# Reshaping an antibody interface with a phage regulatory protein

Target, a phage regulatory protein from Methylovorus glucosotrophus: MFRMDKHQKNVVDQVISLIEGGRPALAAALDISEQAIHKWVKSGRIPTERVRDVEELINFQITRYEMRPDIYGTQPENKAA

Starting antibody Fv: VH: QVQLVQSGAEMKKPGASVKVSCKASGYTFIVSIIHWVRQAPGQGLEWMGWIILDYDKTNYAQKFQDWVTMTRDTSINTAYMELRLRSDDTAVYYCARYNSGSNYDFLEDWGQGTLVTVSS VL: DIQMTQSPSFLSASVGDRVTITCRASQGIDSYLAWYQQKPGKAPKLLIYAASSLQRGVPSRFGGSGSGTEFTLTISSLQPEDFATYYCQQSFNTPYTFGPGTKVEIK

Folding the sequences together gives this model.
């Protein structure tokens, strides 16, 4: 079950919270250091080159439009089939 | 609720190896890490390393780098810690894992511990 | 490696006392600090994560504070069941070192 605590303030925090093993597990899945993830936490920003990989890792529970609206703009409003 | 159940106590001689198992139940499939921590009698807690159950990836404390091998069998949700033993490796060995839902790393769920006694 | 220290190593206090245990990191670790309670013969039990967040099921008399390099665990009104050894652990970077522990005895 998804669990929020008082330290989940930005989209990076939300992404990490969807991964059972937390920051170390995200770092390992992306083959980067835990300190790199911590820098994302501090900035509140996932680097552009990582957005797609992260989106896929968490099964699109948080989208590129939420991670980097400054790059991708707003999510298209209607997804009717 | 996650439960971690470890294998039973072992008695070994220096130079032998021990393989401790840690079976997880309640496991989710989004990347999970098992940590191994030991405690010598009357002493503090010592972090040994971690293994990711879903990938072939480990991280060992430098002290254990050439001594420990952490493995897993994902078909039965079990992590293993194998250690080449020296006379000062008598300790209780714990497995533990992180709490889901936080970006701060902490060990919420612990196994019951496995006593490994090394005697000549 | 990040070295963790705790003070005091040992303390004795009466039921109802306020107890404060400190933990110090050799470099900044932000809020990547947890506190554990361990009773003899038992696995450690998580009390506090992220320096100040109380784990579910832990009595509200336990509290944590600090960031950077200095952290405290406080027991606002010590109870007989709080006899234990308390450990801090940093999780900023591997190896995830523990403090040496603070043993709390009830007078």

The site spanned the target's N-terminal residues, the Ile19–Gly22 loop and helical surfaces around Asp13, Arg23–Ala29 and Glu34–His38. Antibody residues carry HC (heavy chain) or LC (light chain); unprefixed residues are the target's. Numbering is sequential along each chain. All structures and binding effects came from computer prediction, and none was measured.

## Candidate 1

HC F29S/V31L/N103S scored far above the starting design, which had no reliable pose, and became the best design so far. In CDR-H1, HC Ser29 lay against Glu20, while HC Leu31 packed on Ile19, Ala25 and Leu57 and formed a backbone hydrogen bond with Gly21. In CDR-H3, HC Ser103 hydrogen-bonded to Asp13 and touched Ile16. Leucine plausibly suited the hydrophobic patch and serine the carboxylate, although their contributions could not be separated.

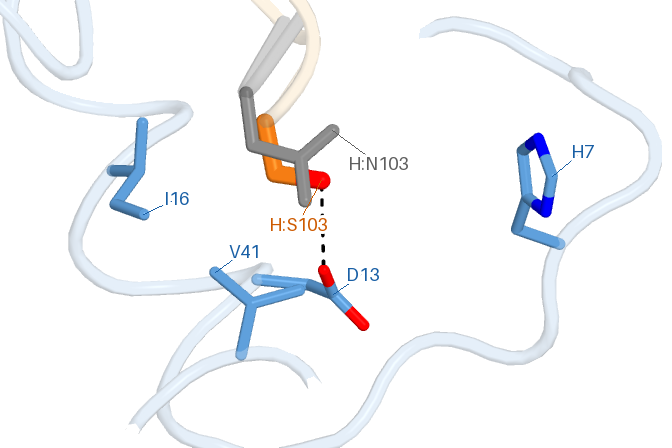
HC N103S near Asp13 and Ile16, with the old side chain gray, the new one orange and target residues blue. Each close-up shows one of several predicted models, with close polar atoms joined by dashes; the text counts only contacts that most of the models share.

## Candidate 2

HC Y55E/S100P with LC F92L was predicted to bind worse than the best design so far. In CDR-H2, HC Glu55 lost the tyrosine's hydrogen bond to the Ala29 backbone. In CDR-L3, LC Leu92 kept Arg23 and His38 but lost Gln35, perhaps through its smaller surface. HC Pro100 added packing on Glu20, apparently too little to compensate.

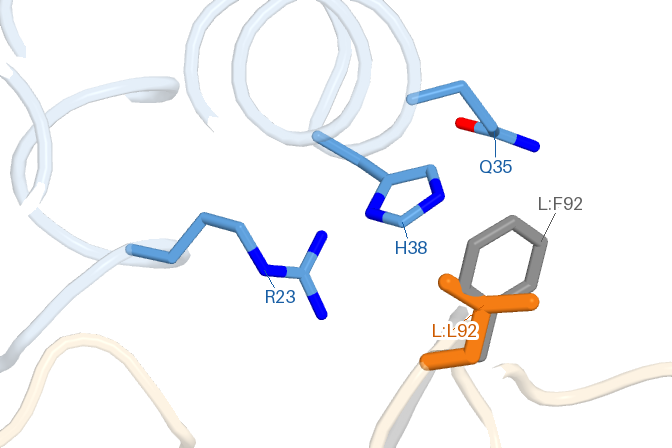
LC F92L beside Arg23, Gln35 and His38.

## Candidate 3

With HC S29K/W50L and LC S53T/S91T, the modelled interface deteriorated sharply. HC Lys29 gained a hydrogen bond to the Ser17 backbone, but HC Leu50 only grazed Pro24, where the broad tryptophan ring had packed. LC Thr53 had no stable contact, and LC Thr91 retained the backbone bond to Arg23. These mixed changes did not clearly explain so large a decline.

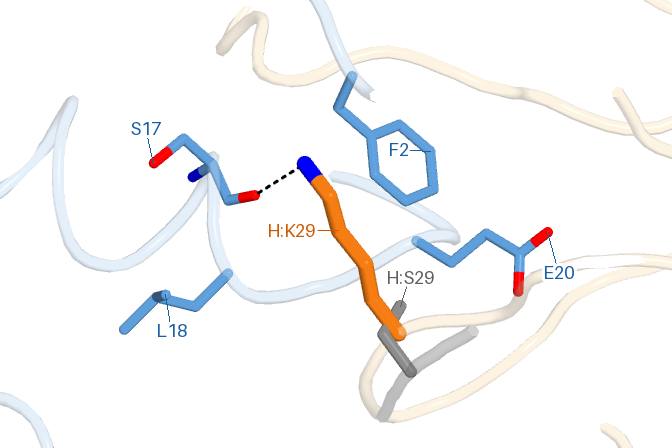
HC S29K near Ser17, Leu18 and Glu20.

## Candidate 4

HC I33H/Y98L with LC Y96N was strongly disfavored by the calculation and yielded no reliable pose. HC Ile33, HC Tyr98 and LC Tyr96 had all packed on Pro24, and the last had also hydrogen-bonded to Glu34. Smaller or more polar replacements may have dismantled the nonpolar cradle around the proline.

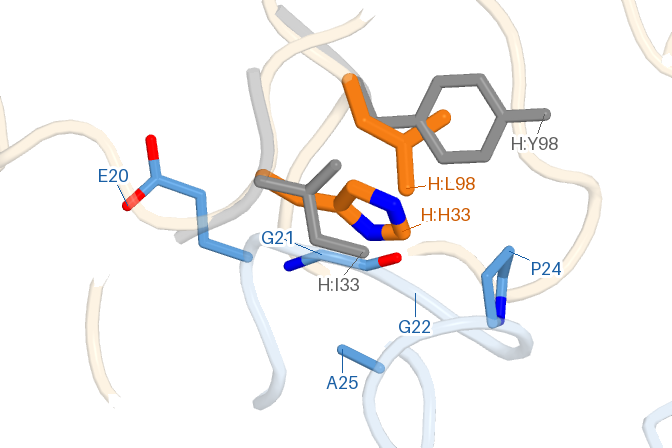
HC I33H/Y98L overlaid on the earlier pose, near Gly21, Pro24 and Ala25.

## Candidate 5

HC T28R/Y55A with LC Y32W/S53H scored far below the best design so far. HC Ala55 no longer reached Ala29, LC His53 made no lasting contact, and HC Arg28 remained marginal at Glu20. In CDR-L1, LC Trp32 preserved the tyrosine's contacts with Arg23 and His38. Elsewhere, CDR-H3 lost hydrogen bonds to Asp13 and Ser17, so the cost may have been partly indirect.

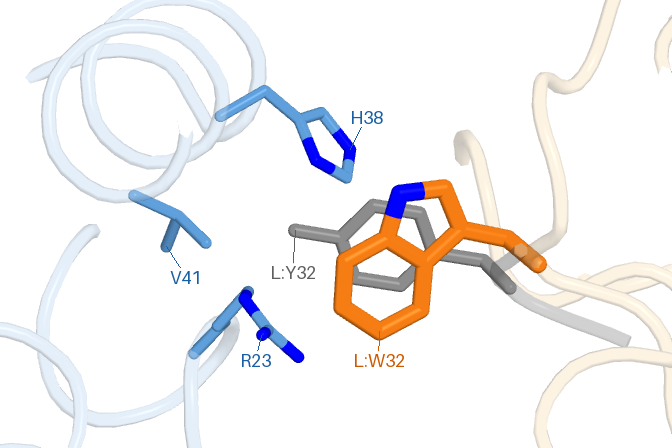
LC Y32W beside Arg23 and His38.

## Candidate 6

HC Y55R/Y104F with LC F92H was predicted to be deleterious. HC Arg55 touched Ala29 without the former hydrogen bond, and LC His92 lost Gln35, as leucine had. HC Phe104 still packed on His7, suggesting that this contact needed no hydroxyl. A new salt bridge between HC Lys57 and Asp31 did not rescue the candidate.

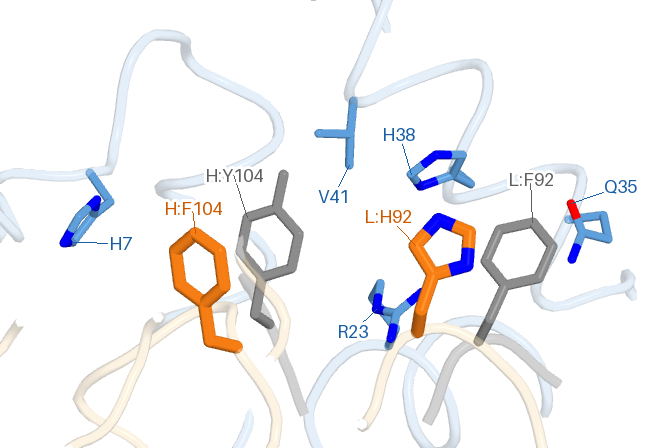
LC F92H and HC Y104F with His7, Arg23, Gln35 and His38.

## Candidate 7

HC Y98M with LC Y32F was predicted to bind far worse, and no dependable pose emerged. HC Tyr98 had covered Gly21 and Pro24, while LC Tyr32 had packed on Arg23 and hydrogen-bonded to His38. Both substitutions removed a hydroxyl and one also removed a ring, but either could have been responsible.

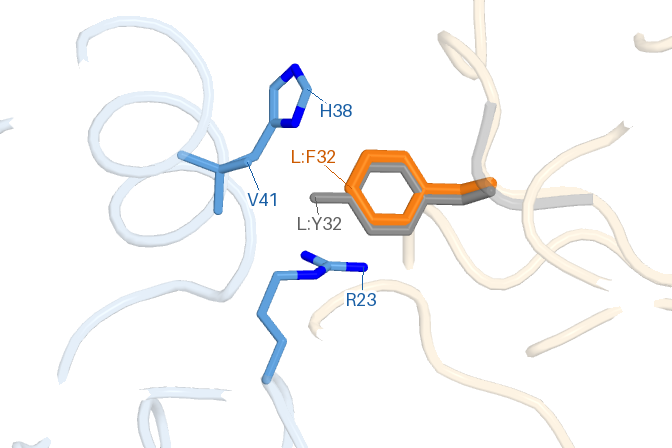
LC Y32F superimposed on the earlier pose, beside Arg23 and His38.

## Candidate 8

The calculation disfavored HC Y55H/S100D with LC S31N. HC His55 gave up the bond to Ala29, and LC Asn31 remained peripheral at His7. HC Asp100 brought a negative charge near Glu20, possibly causing repulsion, although their contact was slight.

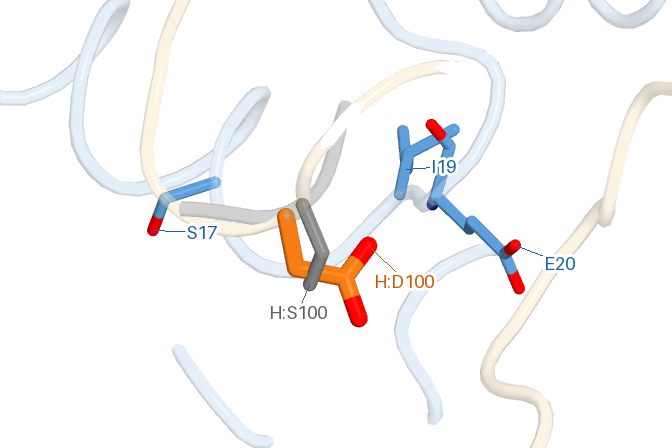
HC S100D near Ser17 and Glu20.

## Candidate 9

HC L31E/Y98D with LC D30P scored far lower and left the pose unresolved. HC Leu31 had occupied the Ile19, Ala25 and Leu57 patch, where a carboxylate would probably be costly to bury. HC Asp98 replaced the ring over Gly21 and Pro24 with another acid near Glu20. LC Pro30 could not reproduce the aspartate's salt bridge to Lys42.

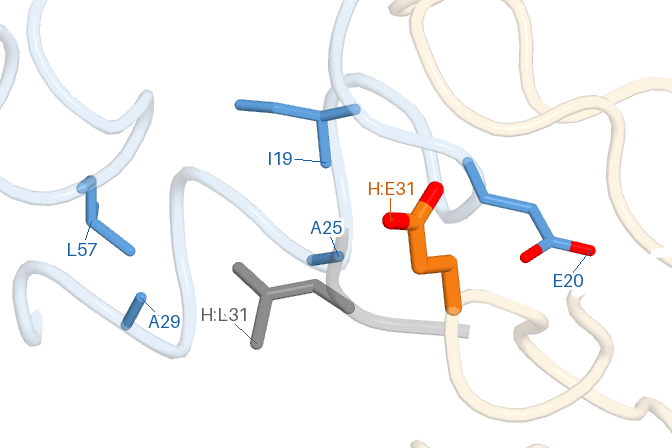
HC L31E placed on the earlier pose, among Ile19, Ala25 and Leu57.

## Candidate 10

The modelled interface deteriorated markedly with HC G101F/S102L/S103Y. These small CDR-H3 residues had hydrogen-bonded to Lys9, Ser17 and Asp13. Their bulky replacements offered only packing: HC Phe101 on Arg3 and Met4, HC Leu102 on Gln8 and Asp13, and HC Tyr103 on Asp13, Ile16 and Val41. This polar surface seemed to prefer a compact loop able to bring its backbone close.

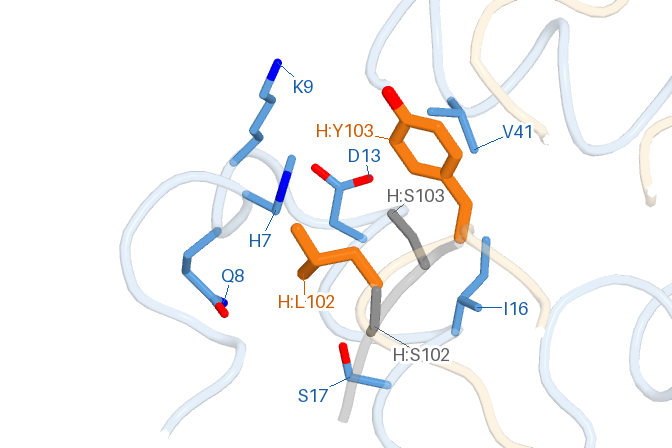
HC S102L/S103Y near Gln8, Asp13, Ile16 and Ser17.

## Candidate 11

HC I52D with LC Y49F/Y96L was predicted to be highly deleterious, with no trustworthy pose. HC Ile52 had brushed Ala25 and Ala28, whose methyl groups offer little to an aspartate. LC Leu96 lacked the ring and hydroxyl with which tyrosine had engaged Pro24 and Glu34. LC Tyr49, in the framework, had made no consistent contact.

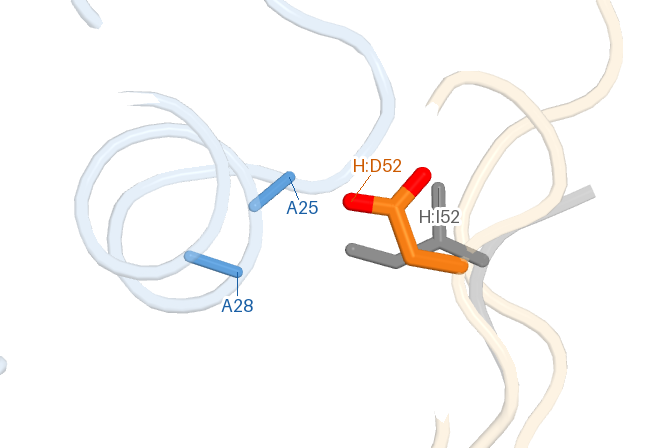
HC I52D laid onto the earlier pose, facing Ala25 and Ala28.

## Candidate 12

HC S32A/I52F/Y98R with LC S53T was predicted to bind better and became the best design so far. HC Arg98 exchanged the tyrosine's packing on Gly21 and Pro24 for packing on Glu20 and Gly22 and a hydrogen bond to the Glu20 backbone. Its long, positive side chain plausibly suited the loop's carbonyls. HC Phe52 packed on Ala25 and Ala28, which isoleucine had only brushed. HC Ala32 traded a hydrogen bond to Glu20 for packing, and LC Thr53 bonded to His7.

The bond from HC Tyr55 to Ala29 disappeared here too, so it was evidently not essential.

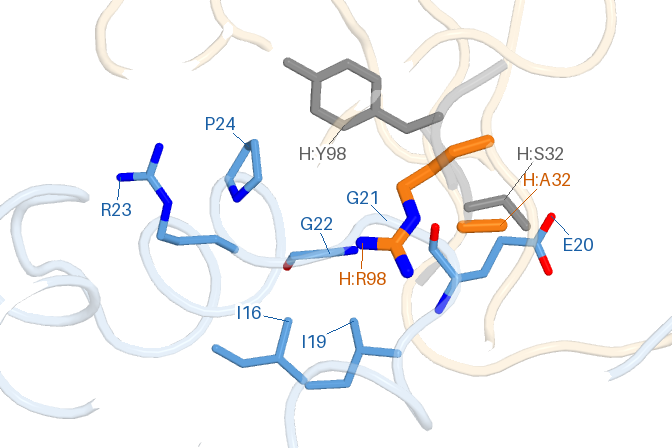
HC S32A/Y98R beside Ile19, Glu20, Gly21 and Gly22.

## Candidate 13

HC F52M/R98G with LC T94S scored below the new best design so far. HC Gly98 had no side chain to grip the loop and scarcely reached Glu20, while HC Met52 kept Ala25 but lost Ala28. LC Ser94, like threonine, only skimmed Glu34. The heavy-chain losses were the likelier cause.

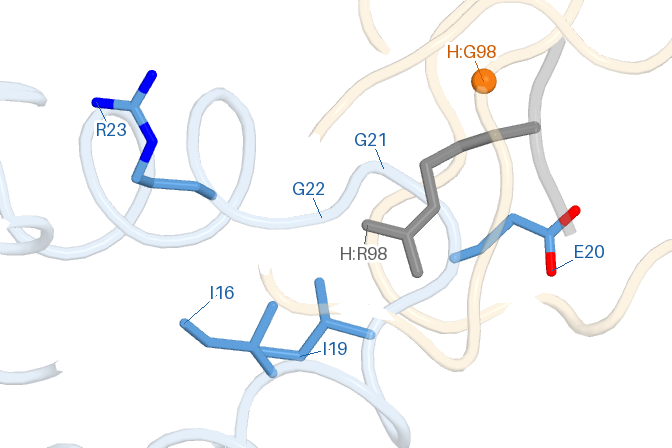
HC R98G near Glu20 and Gly22.

## Candidate 14

HC R98A/Y104N with LC Y32Q was heavily disfavored, and the pose became uncertain. The candidate removed the arginine that bonded to Glu20, the ring on His7, and the ring against Arg23 and His38. Losing these supports together may have been too much, but no single substitution could be blamed.

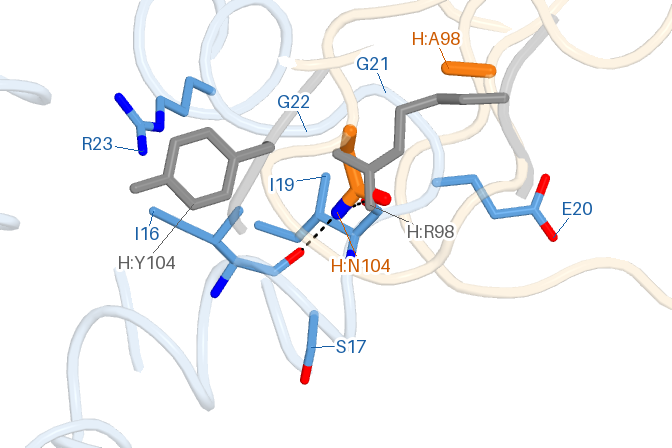
HC R98A/Y104N overlaid on the earlier pose, near Ser17, Glu20 and Gly22.

## Candidate 15

With HC I33L and LC S91T, the modelled interface improved, and both substitutions were carried forward. HC Ile33 had by then packed only on Gly21, whereas leucine, branching farther from the backbone, also reached Pro24 and Ala25. HC Trp50 meanwhile lost Pro24. LC Thr91 kept the same backbone bond to Arg23, making leucine the more plausible source of the gain.

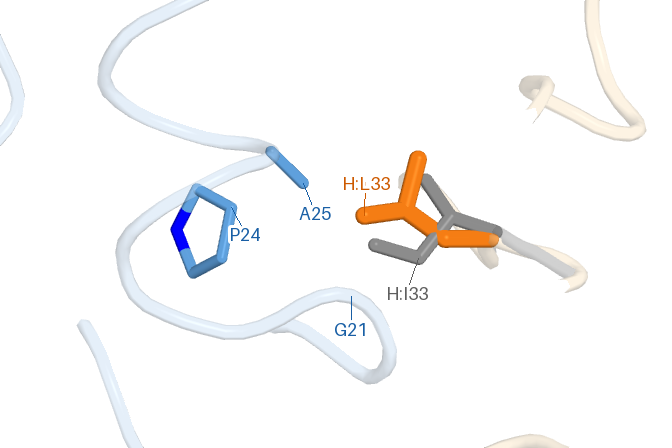
HC I33L against Gly21, Pro24 and Ala25.

## Candidate 16

HC Y104F with LC Y32Q/Y96W was favored by the calculation and was retained. HC Phe104 stayed on His7. LC Gln32 kept Arg23 but lost His38, and LC Trp96 kept Pro24 but lost Glu34. Elsewhere, HC Ser103 gained a backbone bond to Arg23, while HC Asp105 exchanged its salt bridge there for packing.

The contacts did not readily explain the gain. LC Y32Q and HC Y104F had each appeared in disfavored candidates, a reminder that a combination's outcome need not apply to each member.

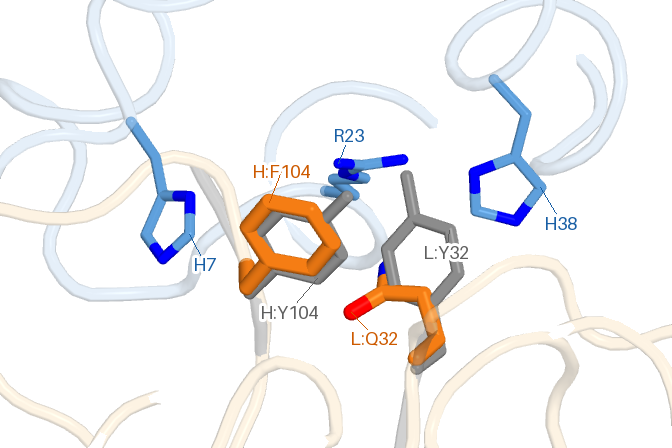
LC Y32Q and HC Y104F with His7, Arg23 and His38.

## The final design

Candidate 16 was the best overall, with a confidently modelled interface that scored far above the start. It carried HC F29S/V31L/S32A/I33L/I52F/Y98R/N103S/Y104F and LC Y32Q/S53T/S91T/Y96W.

Final sequence: VH: QVQLVQSGAEMKKPGASVKVSCKASGYTSILALIHWVRQAPGQGLEWMGWIFLDYDKTNYAQKFQDWVTMTRDTSINTAYMELRLRSDDTAVYYCARRNSGSSFDFLEDWGQGTLVTVSS VL: DIQMTQSPSFLSASVGDRVTITCRASQGIDSQLAWYQQKPGKAPKLLIYAASTLQRGVPSRFGGSGSGTEFTLTISSLQPEDFATYYCQQTFNTPWTFGPGTKVEIK

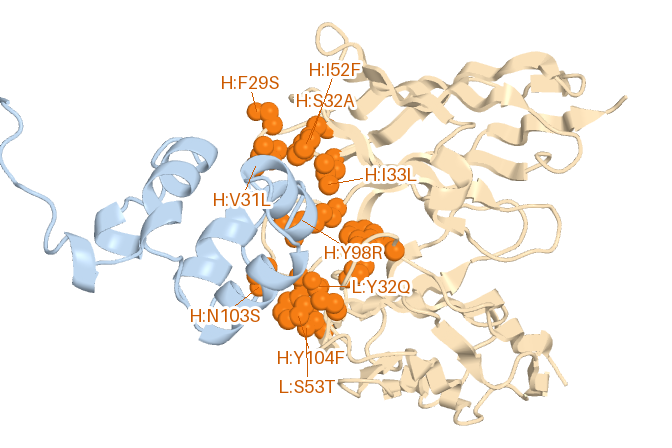
The final complex, with the target pale blue, the antibody pale orange and side chains differing from the start shown as orange spheres.

## What this target wants from a binder

The predictions favored nonpolar cover for the target's hydrophobic surfaces: HC Leu31 on Ile19, Ala29 and Leu57, HC Leu33 on Gly21, Pro24 and Ala25, and HC Trp50 and HC Phe52 on Ala28. Aromatic rings also suited LC position 96 on Pro24 and HC position 104 on His7, while LC Phe92 lay on His38.

The Ile19–Gly22 loop was best matched by backbone bonds from CDR-H1 and by positive side chains. In the final model, HC Arg97 formed a salt bridge with Glu20, and HC Arg98 bonded to the Ile19 and Glu20 backbone. Small residues at HC positions 101–103 supplied hydrogen bonds to Asp5, Asp13 and Ser17.

Combinations were disfavored when they put acids on the hydrophobic surfaces or near Glu20, added bulk at HC positions 101–103, truncated HC Arg98 or removed the ring at LC position 96. Because substitutions always came in groups, these preferences remain inferences about predicted binding.